Side-chain replacements in a minibinder against an Emticicia lipocalin-like protein

The target was a lipocalin-like domain-containing protein from Emticicia.

Target sequence: MKNLLILFSFVAILTSCSSDDVTSSNNTGISGSWKIKSFIDNNNRDRTSNYAAYSFEFKSTGEIVVTNSATKYSGTYATVMDSGKQKFNIVIATSDNTLAEINEDWILSEQTDTTLKFTKSSGGNGGTKTLVFGK

Starting binder sequence: NHHLSPRQRLQMLMQMIKEVFLEEVARIARAVRRAIQGHSQRQAREAWRLLLRMMRELERIFRNVDDPRELVREARRLMRRYEEELEELLQ

Backbone model:
């Protein structure tokens, strides 16, 4: 089985900083335990209750641990600038279709100590997803 | 009665296979997060889009494939393709 991750072999390639285009990641203020306080899907339907059992721990390392009862899911997040907008990318490794809806390249529209608000527009007839985490 | 039906045994095997690939996705995503910190914002955006696409395609395979051998074959092919694309992008 080719389980050898070639990606690790080149992680040490470049540590020199490019000042203009280097991805800036500041996870301060995001870390901690969060609950979904609102999820509105692409069809303008409130799906918030589907997430009531999930707790999201955002670690300062960029790791996410999602817990639902005794089940844990691993994920990662990072902020990336995209055409002048701050994107907040979330990838959770899950086969749970409800949790998989969180896997997006979100636009961060509001951040306070207790609130993270995200939107994702699909363009055309796809609508807009809205996601709010709270503490 | 503690018998698992043949259908229940198949479902357990399928879930075990999915968990192996999900663990690989988690590992790849962590490696990508570390690797992009020294790369351009364009490369970082493209890397995250590839990861999201990999997850979406893997989820589609998980929903649509009900044979264990086909599941392994399709998921391995998918993940190798995305690992190669990520390697080329970040190297």
């Amino acid at each position: 089985m080719k389980n050898l991750l070639i990606l690790f072999s080149f992680v040490a390639i470049l540590t020199s900083c490019s000042s203009d285009d280097v991805t800036s990641s500041n996870n301060t203020g995001i870390s901690g335990s969060w609950k979904i306080k609102s999820f509105i899907d692409n069809n303008n339907r409130d799906r918030t209750s589907n997430y009531a059992a999930y707790s999201f721990e955002f670690k300062s390392t960029g790791e996410i641990v999602v817990t639902n009862s005794a089940t844990k899911y691993s994920g990662t997040y990072a902020t990336v600038m995209d055409s002048g907008k701050q994107k907040f990318n979330i990838v959770i490794a899950t086969s749970d279709n409800t949790l998989a809806e969180i896997n997006e390249d979100w636009i961060l529209s509001e951040q306070t100590d207790t609130t993270l608000k995200f939107t994702k527009s699909s363009g055309g007839n796809g609508g807009t997803k809205t996601l709010v985490f709270g503490k | 009665n503690h018998h698992l039906s043949p259908r229940q045994r198949l479902q357990m095997l399928m879930q075990m296979i999915k968990e192996v690939f999900l663990e690989e996705v988690a590992r790849i995503a962590r490696a990508v997060r570390r690797a992009i910190q020294g790369h351009s914002q364009r490369q970082a955006r493209e890397a995250w889009r590839l990861l999201l696409r990999m997850m979406r395609e893997l989820e589609r395979i998980f929903r649509n494939v009900d044979d264990p051998r086909e599941l392994v074959r399709e998921a391995r092919r998918l993940m190798r393709r995305y690992e190669e694309e990520l390697e080329e992008l970040l190297q």

The structures and binding effects described here came from computation, and none was measured.

The first trial made the replacement A35W in helix 1 of the binder, where Ala35 only grazed target Phe10. The change was predicted to weaken binding. The tryptophan packed against Phe10, but the salt bridge between binder Arg49 and target Asp82 disappeared, so the added hydrophobic contact may not have repaid the disturbance elsewhere. The starting design remained the current lead.

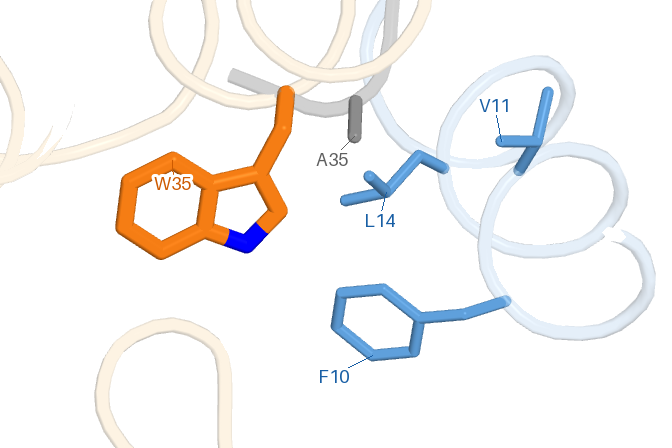
A35W near target Phe10, Val11 and Leu14, with the old side chain in gray, the new one in orange and the target's residues in blue. Only one of the repeated predictions is pictured each time, with dashes for its possible hydrogen bonds; the text counts only contacts that most of the models share.

Trial 2 tested Q41D in helix 2, where the binder's glutamine lay against target Met81. This replacement was computed to be unfavorable and was dropped. The aspartate found no stable contact, the binder shifted, and its Arg49 again lost target Asp82. A shorter, negatively charged side chain probably suited neither the nonpolar methionine nor the acidic residue next to it.

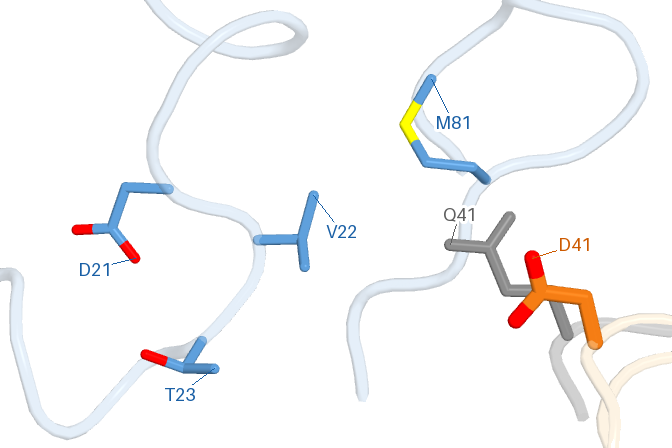
Q41D with target Asp21, Val22, Thr23 and Met81.

In trial 3, L52R replaced a helix 2 leucine that packed against target Val91, Asn103, Glu104 and Asp105. The variant was predicted to bind more tightly and became the current lead. Arg52 hydrogen-bonded to target Asn89 and formed a salt bridge with Asp105, while still packing against Glu104 and Asp105. Binder Met55 also reached target Ala93. Binder Arg49 and Arg56 lost their salt bridges to target Asp82 and Glu104, and binder Leu22 left target Ser95. A long, positive side chain apparently matched this acidic patch well enough to outweigh those losses.

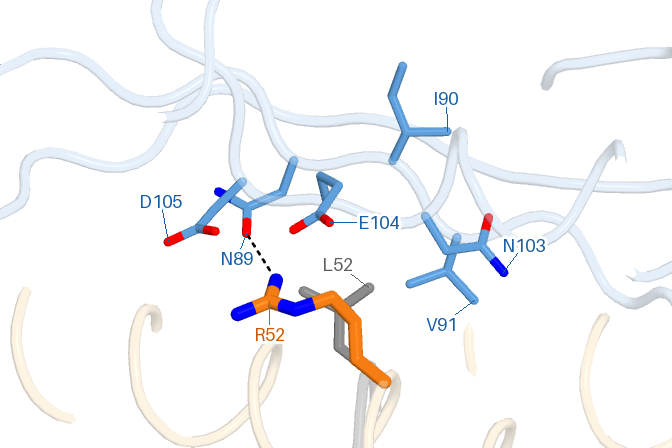
L52R among target Asn89, Ile90, Val91, Asn103, Glu104 and Asp105.

Trial 4 introduced R30F in helix 1, where the arginine rested on target Glu63. The replacement was expected to enhance affinity, and it joined L52R in the current lead. Phe30 packed against both Thr61 and Glu63 of the target, and the binder shifted, with its Ala26 meeting target Ser74. The arginine had formed no salt bridge with Glu63, so its charge may have mattered less than the broad packing surface of a ring.

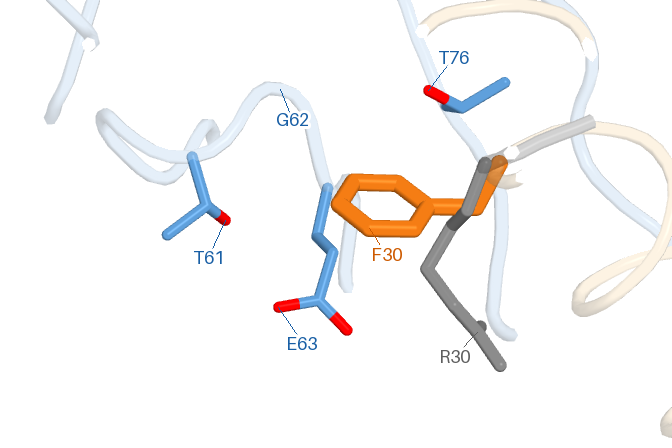
R30F beside target Thr61, Gly62, Glu63 and Thr76.

R76K, in trial 5, exchanged a helix 3 arginine that had no lasting contact with the target in the current lead. It was expected to hurt binding and was not kept. The lysine preserved the charge and likewise stayed clear of the target, leaving the result unexplained by contacts.

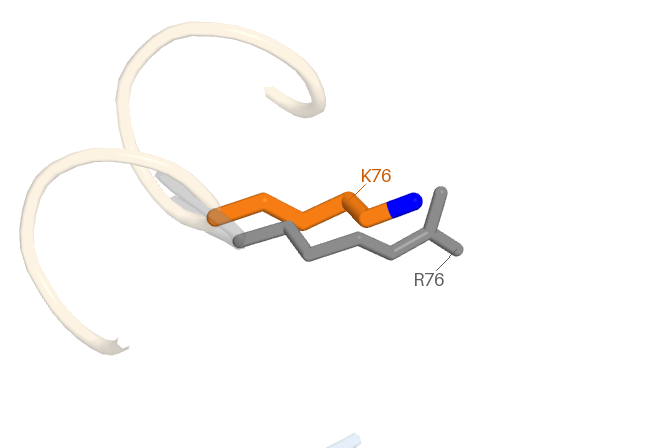
R76K, with no target residue close enough to be drawn.

Trial 6 combined two replacements, Q41L/E87T. Binder Gln41 packed against target Met81, whereas Glu87 in helix 3 had no steady partner. The pair was predicted to weaken binding greatly and was discarded. Leu41 touched target Val80 and Asp82, and Thr87 touched target Phe10. However, binder Phe30 lost target Glu63, binder Trp48 lost target Tyr77, and the salt bridge from binder Arg52 to target Asp105 broke. These losses probably outweighed the new packing, although neither replacement could be blamed alone.

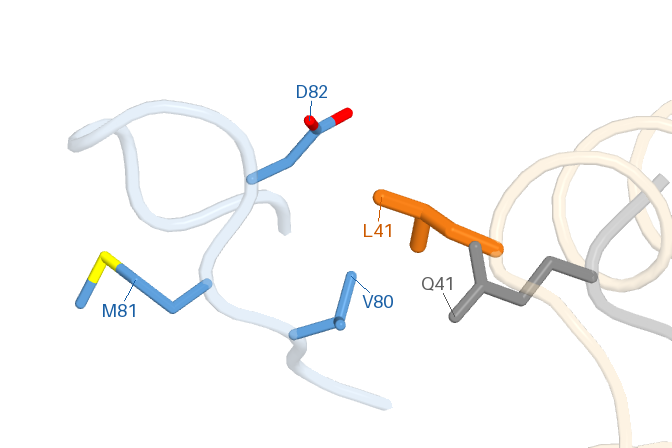
Q41L with target Val80, Met81 and Asp82.

Trial 7 made the replacement L51N at a helix 2 leucine in marginal contact with target Val91. The variant was predicted to bind much more weakly and was set aside. No reliable bound arrangement emerged, so its contacts were uncertain. Asparagine is polar and a poorer helix former than leucine, and it may have unsettled the helix or the nonpolar packing around it.

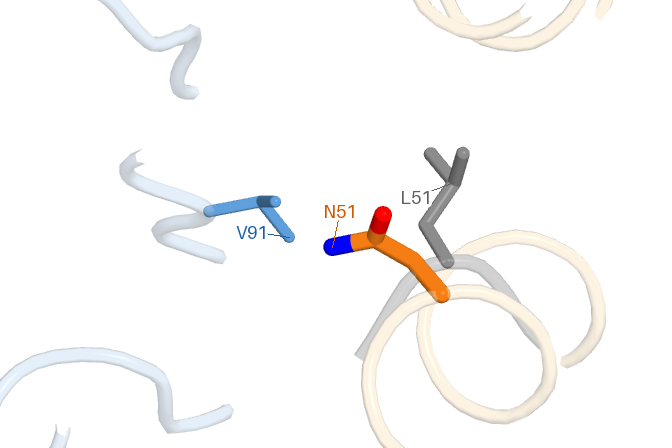
L51N near target Val91, with the variant laid onto the earlier design's pose.

Trial 8 returned to position 52 with R52M. The binder's arginine hydrogen-bonded to target Asn89, packed against Glu104 and Asp105, and paired its charge with Asp105. Methionine was computed to be strongly unfavorable, and the arginine stayed. This variant could not be placed on the target with confidence. Like the original leucine, methionine offered no positive charge or side-chain hydrogen-bond donor, which suggested that length alone was insufficient here.

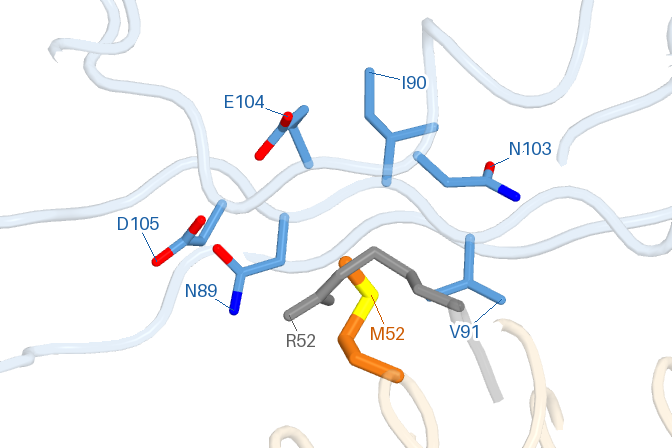
R52M among target Asn89, Ile90, Val91, Asn103, Glu104 and Asp105.

In trial 9, I28M/R63N changed a helix 1 isoleucine with no persistent target contact and a helix 2 arginine that hydrogen-bonded to target Asn97. Together the replacements were expected to reduce affinity, and neither was retained. The binder shifted, its Met28 gained no partner, and the shorter Asn63 only brushed target Asn97. Loss of the hydrogen bond was a plausible cause, but the two effects were not separated.

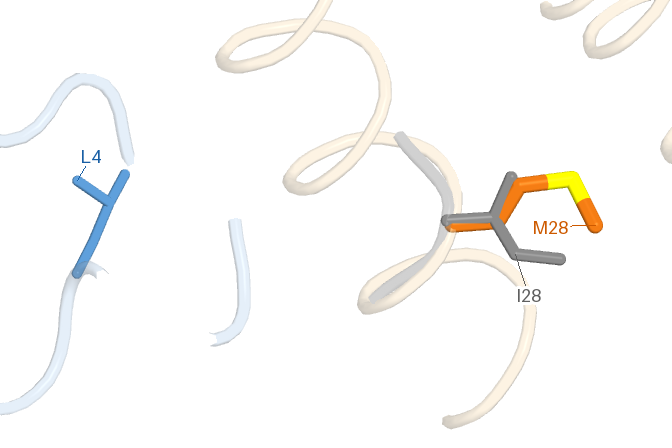
I28M near target Leu4.

Trial 10 tested V32L at a helix 1 valine that did not consistently touch the target. A large reduction in affinity was expected, and the current lead was unchanged. The variant had no dependable binding pose, and contacts gave no explanation. One possibility was that the larger leucine disturbed packing within the binder.

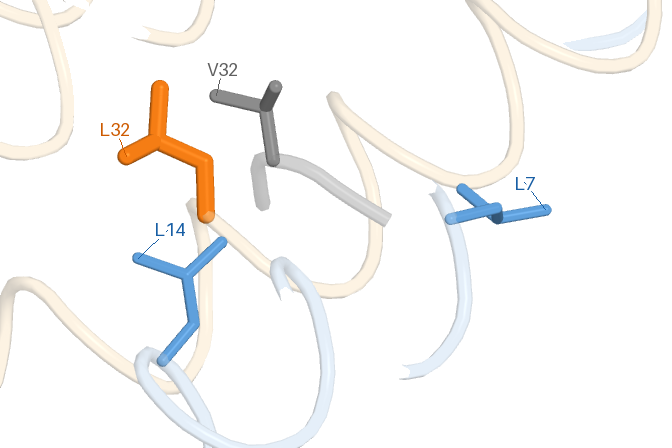
V32L with target Leu7 and Leu14.

L22V, in trial 11, shortened a helix 1 leucine that packed against Ala93 and Thr94 in a target loop. It was predicted to weaken binding substantially and was rejected. The binder's position on the target again became uncertain. Valine may have been too short to reach the loop, and its branching close to the backbone is less suited to a helix.

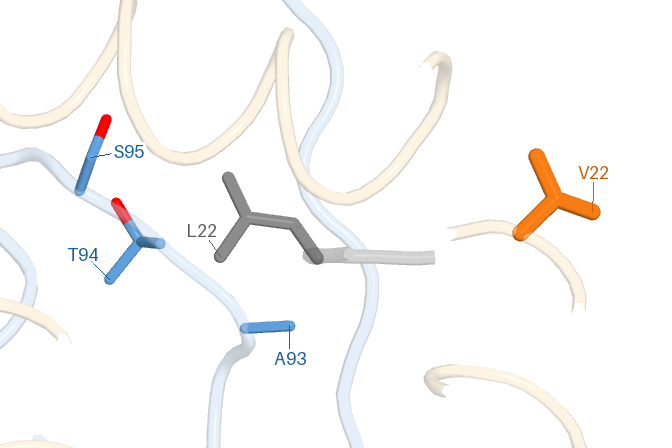
L22V near target Ala93, Thr94 and Ser95, with the variant laid onto the earlier design's pose.

Trial 12 placed L90F near the end of helix 3, where the leucine made only slight contact with target Phe10. The replacement was expected to hurt binding considerably and was not carried forward. Binder Phe90 and Ala35 both packed against target Leu14, gains that did not account for the result. As with A35W, more aromatic bulk near the target's N-terminal segment brought new contact without a predicted benefit.

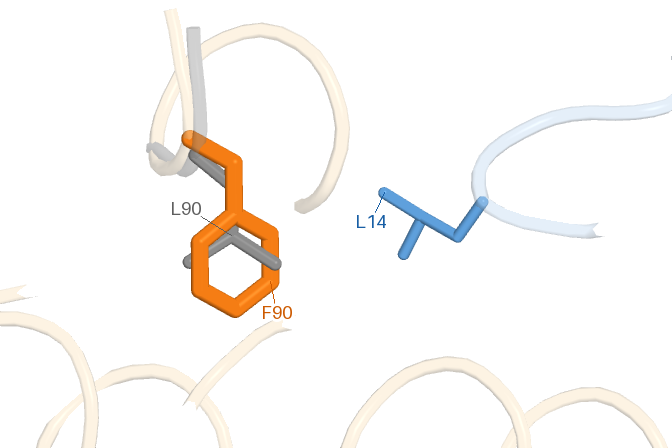
L90F beside target Leu14, with the old binder laid onto the new pose.

Trial 13 reversed a charge with R52E, replacing the binder arginine that engaged target Asn89, Glu104 and Asp105. The variant was predicted to bind far more weakly, so Arg52 was kept. The binder adopted a different pose in which Glu52 had no stable target contact. Repulsion from the acidic patch was a likely cause, and the comparisons with leucine and methionine also pointed to a preference for positive charge.

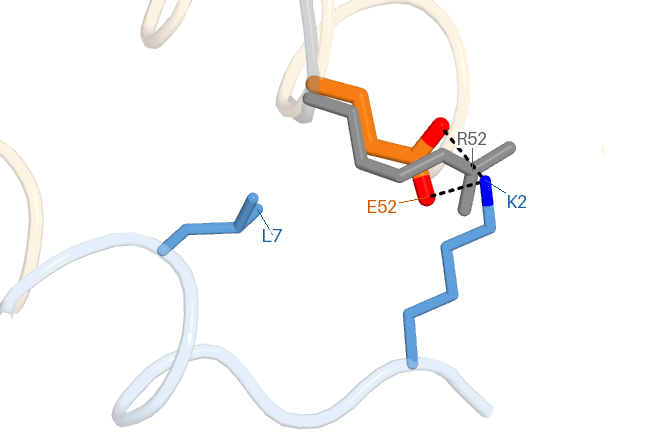
R52E with target Lys2 and Leu7, the old binder laid onto the new pose.

In trial 14, R33K replaced a helix 1 arginine that hydrogen-bonded to the backbone of target Thr61 and Tyr77 and packed against Gly62, Thr76 and Ala78. Lysine was computed to be unfavorable and was not adopted. It still touched Gly62 and Thr76 but lost Ala78 and the backbone hydrogen bonds. Because the charge was unchanged, the site probably depended on arginine's reach and its flat guanidinium group, which can donate hydrogen bonds in several directions.

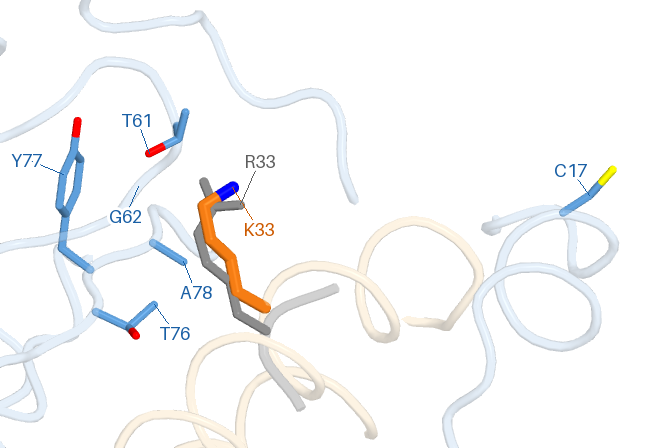
R33K among target Cys17, Thr61, Gly62, Thr76, Tyr77 and Ala78.

Trial 15 paired F21Y/I28L, at helix 1 positions that both lacked steady target contacts. The combination was expected to reduce affinity sharply and was dropped. Neither new side chain engaged the target, so the interface offered no explanation, and the share of each replacement was unknown.

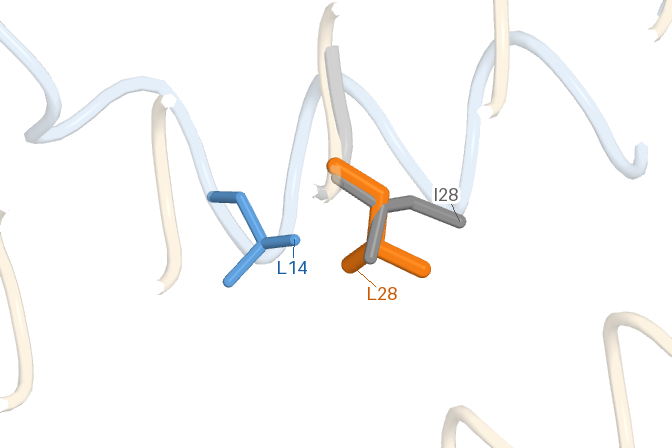
I28L near target Leu14, with the old binder laid onto the new pose.

Trial 16 changed binder Phe21 alone with F21W, again starting from a ring with no regular target partner. The replacement was predicted to weaken binding, and the phenylalanine stayed. Trp21 also made no lasting contact. Any effect was presumably indirect, perhaps through the fit of the larger ring within the binder.

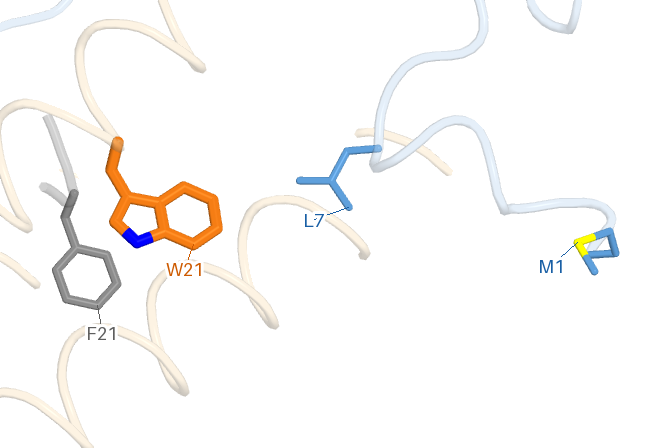
F21W with target Met1 and Leu7.

Trial 17 introduced W48F/M79L. Binder Trp48 in helix 2 lay across target Thr76, Tyr77, Ala78, Val80, Asn89 and Val91, while Met79 in helix 3 had no steady target contact. The pair was predicted to strengthen binding, and both replacements entered the current lead. Phe48 kept the tryptophan's partners except Val80, and Leu79 stayed off the target. The binder shifted: its Ala29 met target Thr76, its Ile36 packed against target Val22, and its His39 formed a backbone-to-backbone hydrogen bond with Val22. Binder Arg33 lost its hydrogen bond to target Thr61. The smaller ring may have let the helices settle differently on the target's strands, but neither replacement was tested alone.

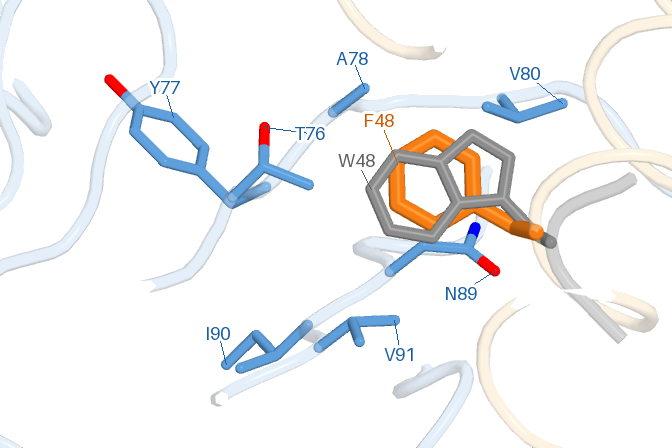
W48F over target Thr76, Tyr77, Ala78, Val80, Asn89, Ile90 and Val91.

The best design overall carried R30F/W48F/L52R/M79L. It was predicted to bind much more tightly than the starting design, and its interface was modelled with confidence.

Final binder sequence: NHHLSPRQRLQMLMQMIKEVFLEEVARIAFAVRRAIQGHSQRQAREAFRLLRRMMRELERIFRNVDDPRELVREARRLLRRYEEELEELLQ

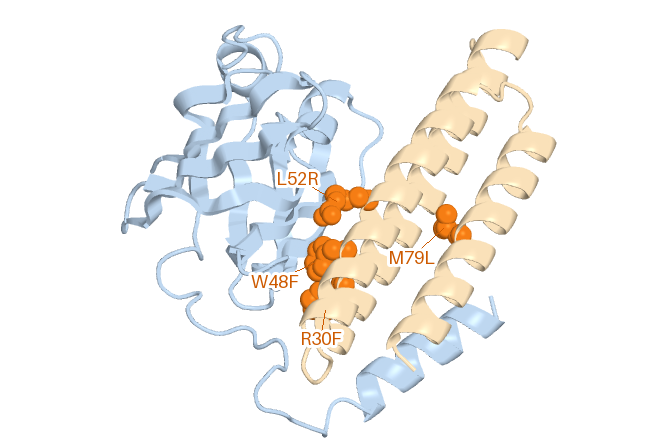
The whole final complex, with the target in pale blue, the binder in pale orange and the side chains that differ from the start as orange spheres.

Taken together, the predictions favored a binder that laid helices 1 and 2 across the target's strands, with aromatic packing flanked by arginines. They favored an aromatic ring at binder position 48 over target Thr76, Tyr77, Ala78, Asn89 and Val91, where phenylalanine sufficed alongside Leu79, and another at position 30 against target Thr61 and Glu63. Position 52 called for arginine by target Asn89, Glu104 and Asp105, although the final model showed hydrogen bonding and packing there without the earlier salt bridge. Position 33 called for arginine to reach the backbone of target Tyr77. Leucine was preferred at position 22 against target Ala93 and Thr94 and at position 51 against Val91, and glutamine at position 41 beside Met81. Binder Arg45, never varied, supplied a salt bridge to target Asp82.

The predictions argued against acidic side chains at positions 41 and 52, nonpolar ones at 52, lysine at 33, valine at 22, asparagine at 51, and larger aromatic groups at 35 and 90. They also favored leaving binder Phe21, Val32 and Arg76 alone, since even conservative replacements with no evident target contact were computed to be unfavorable.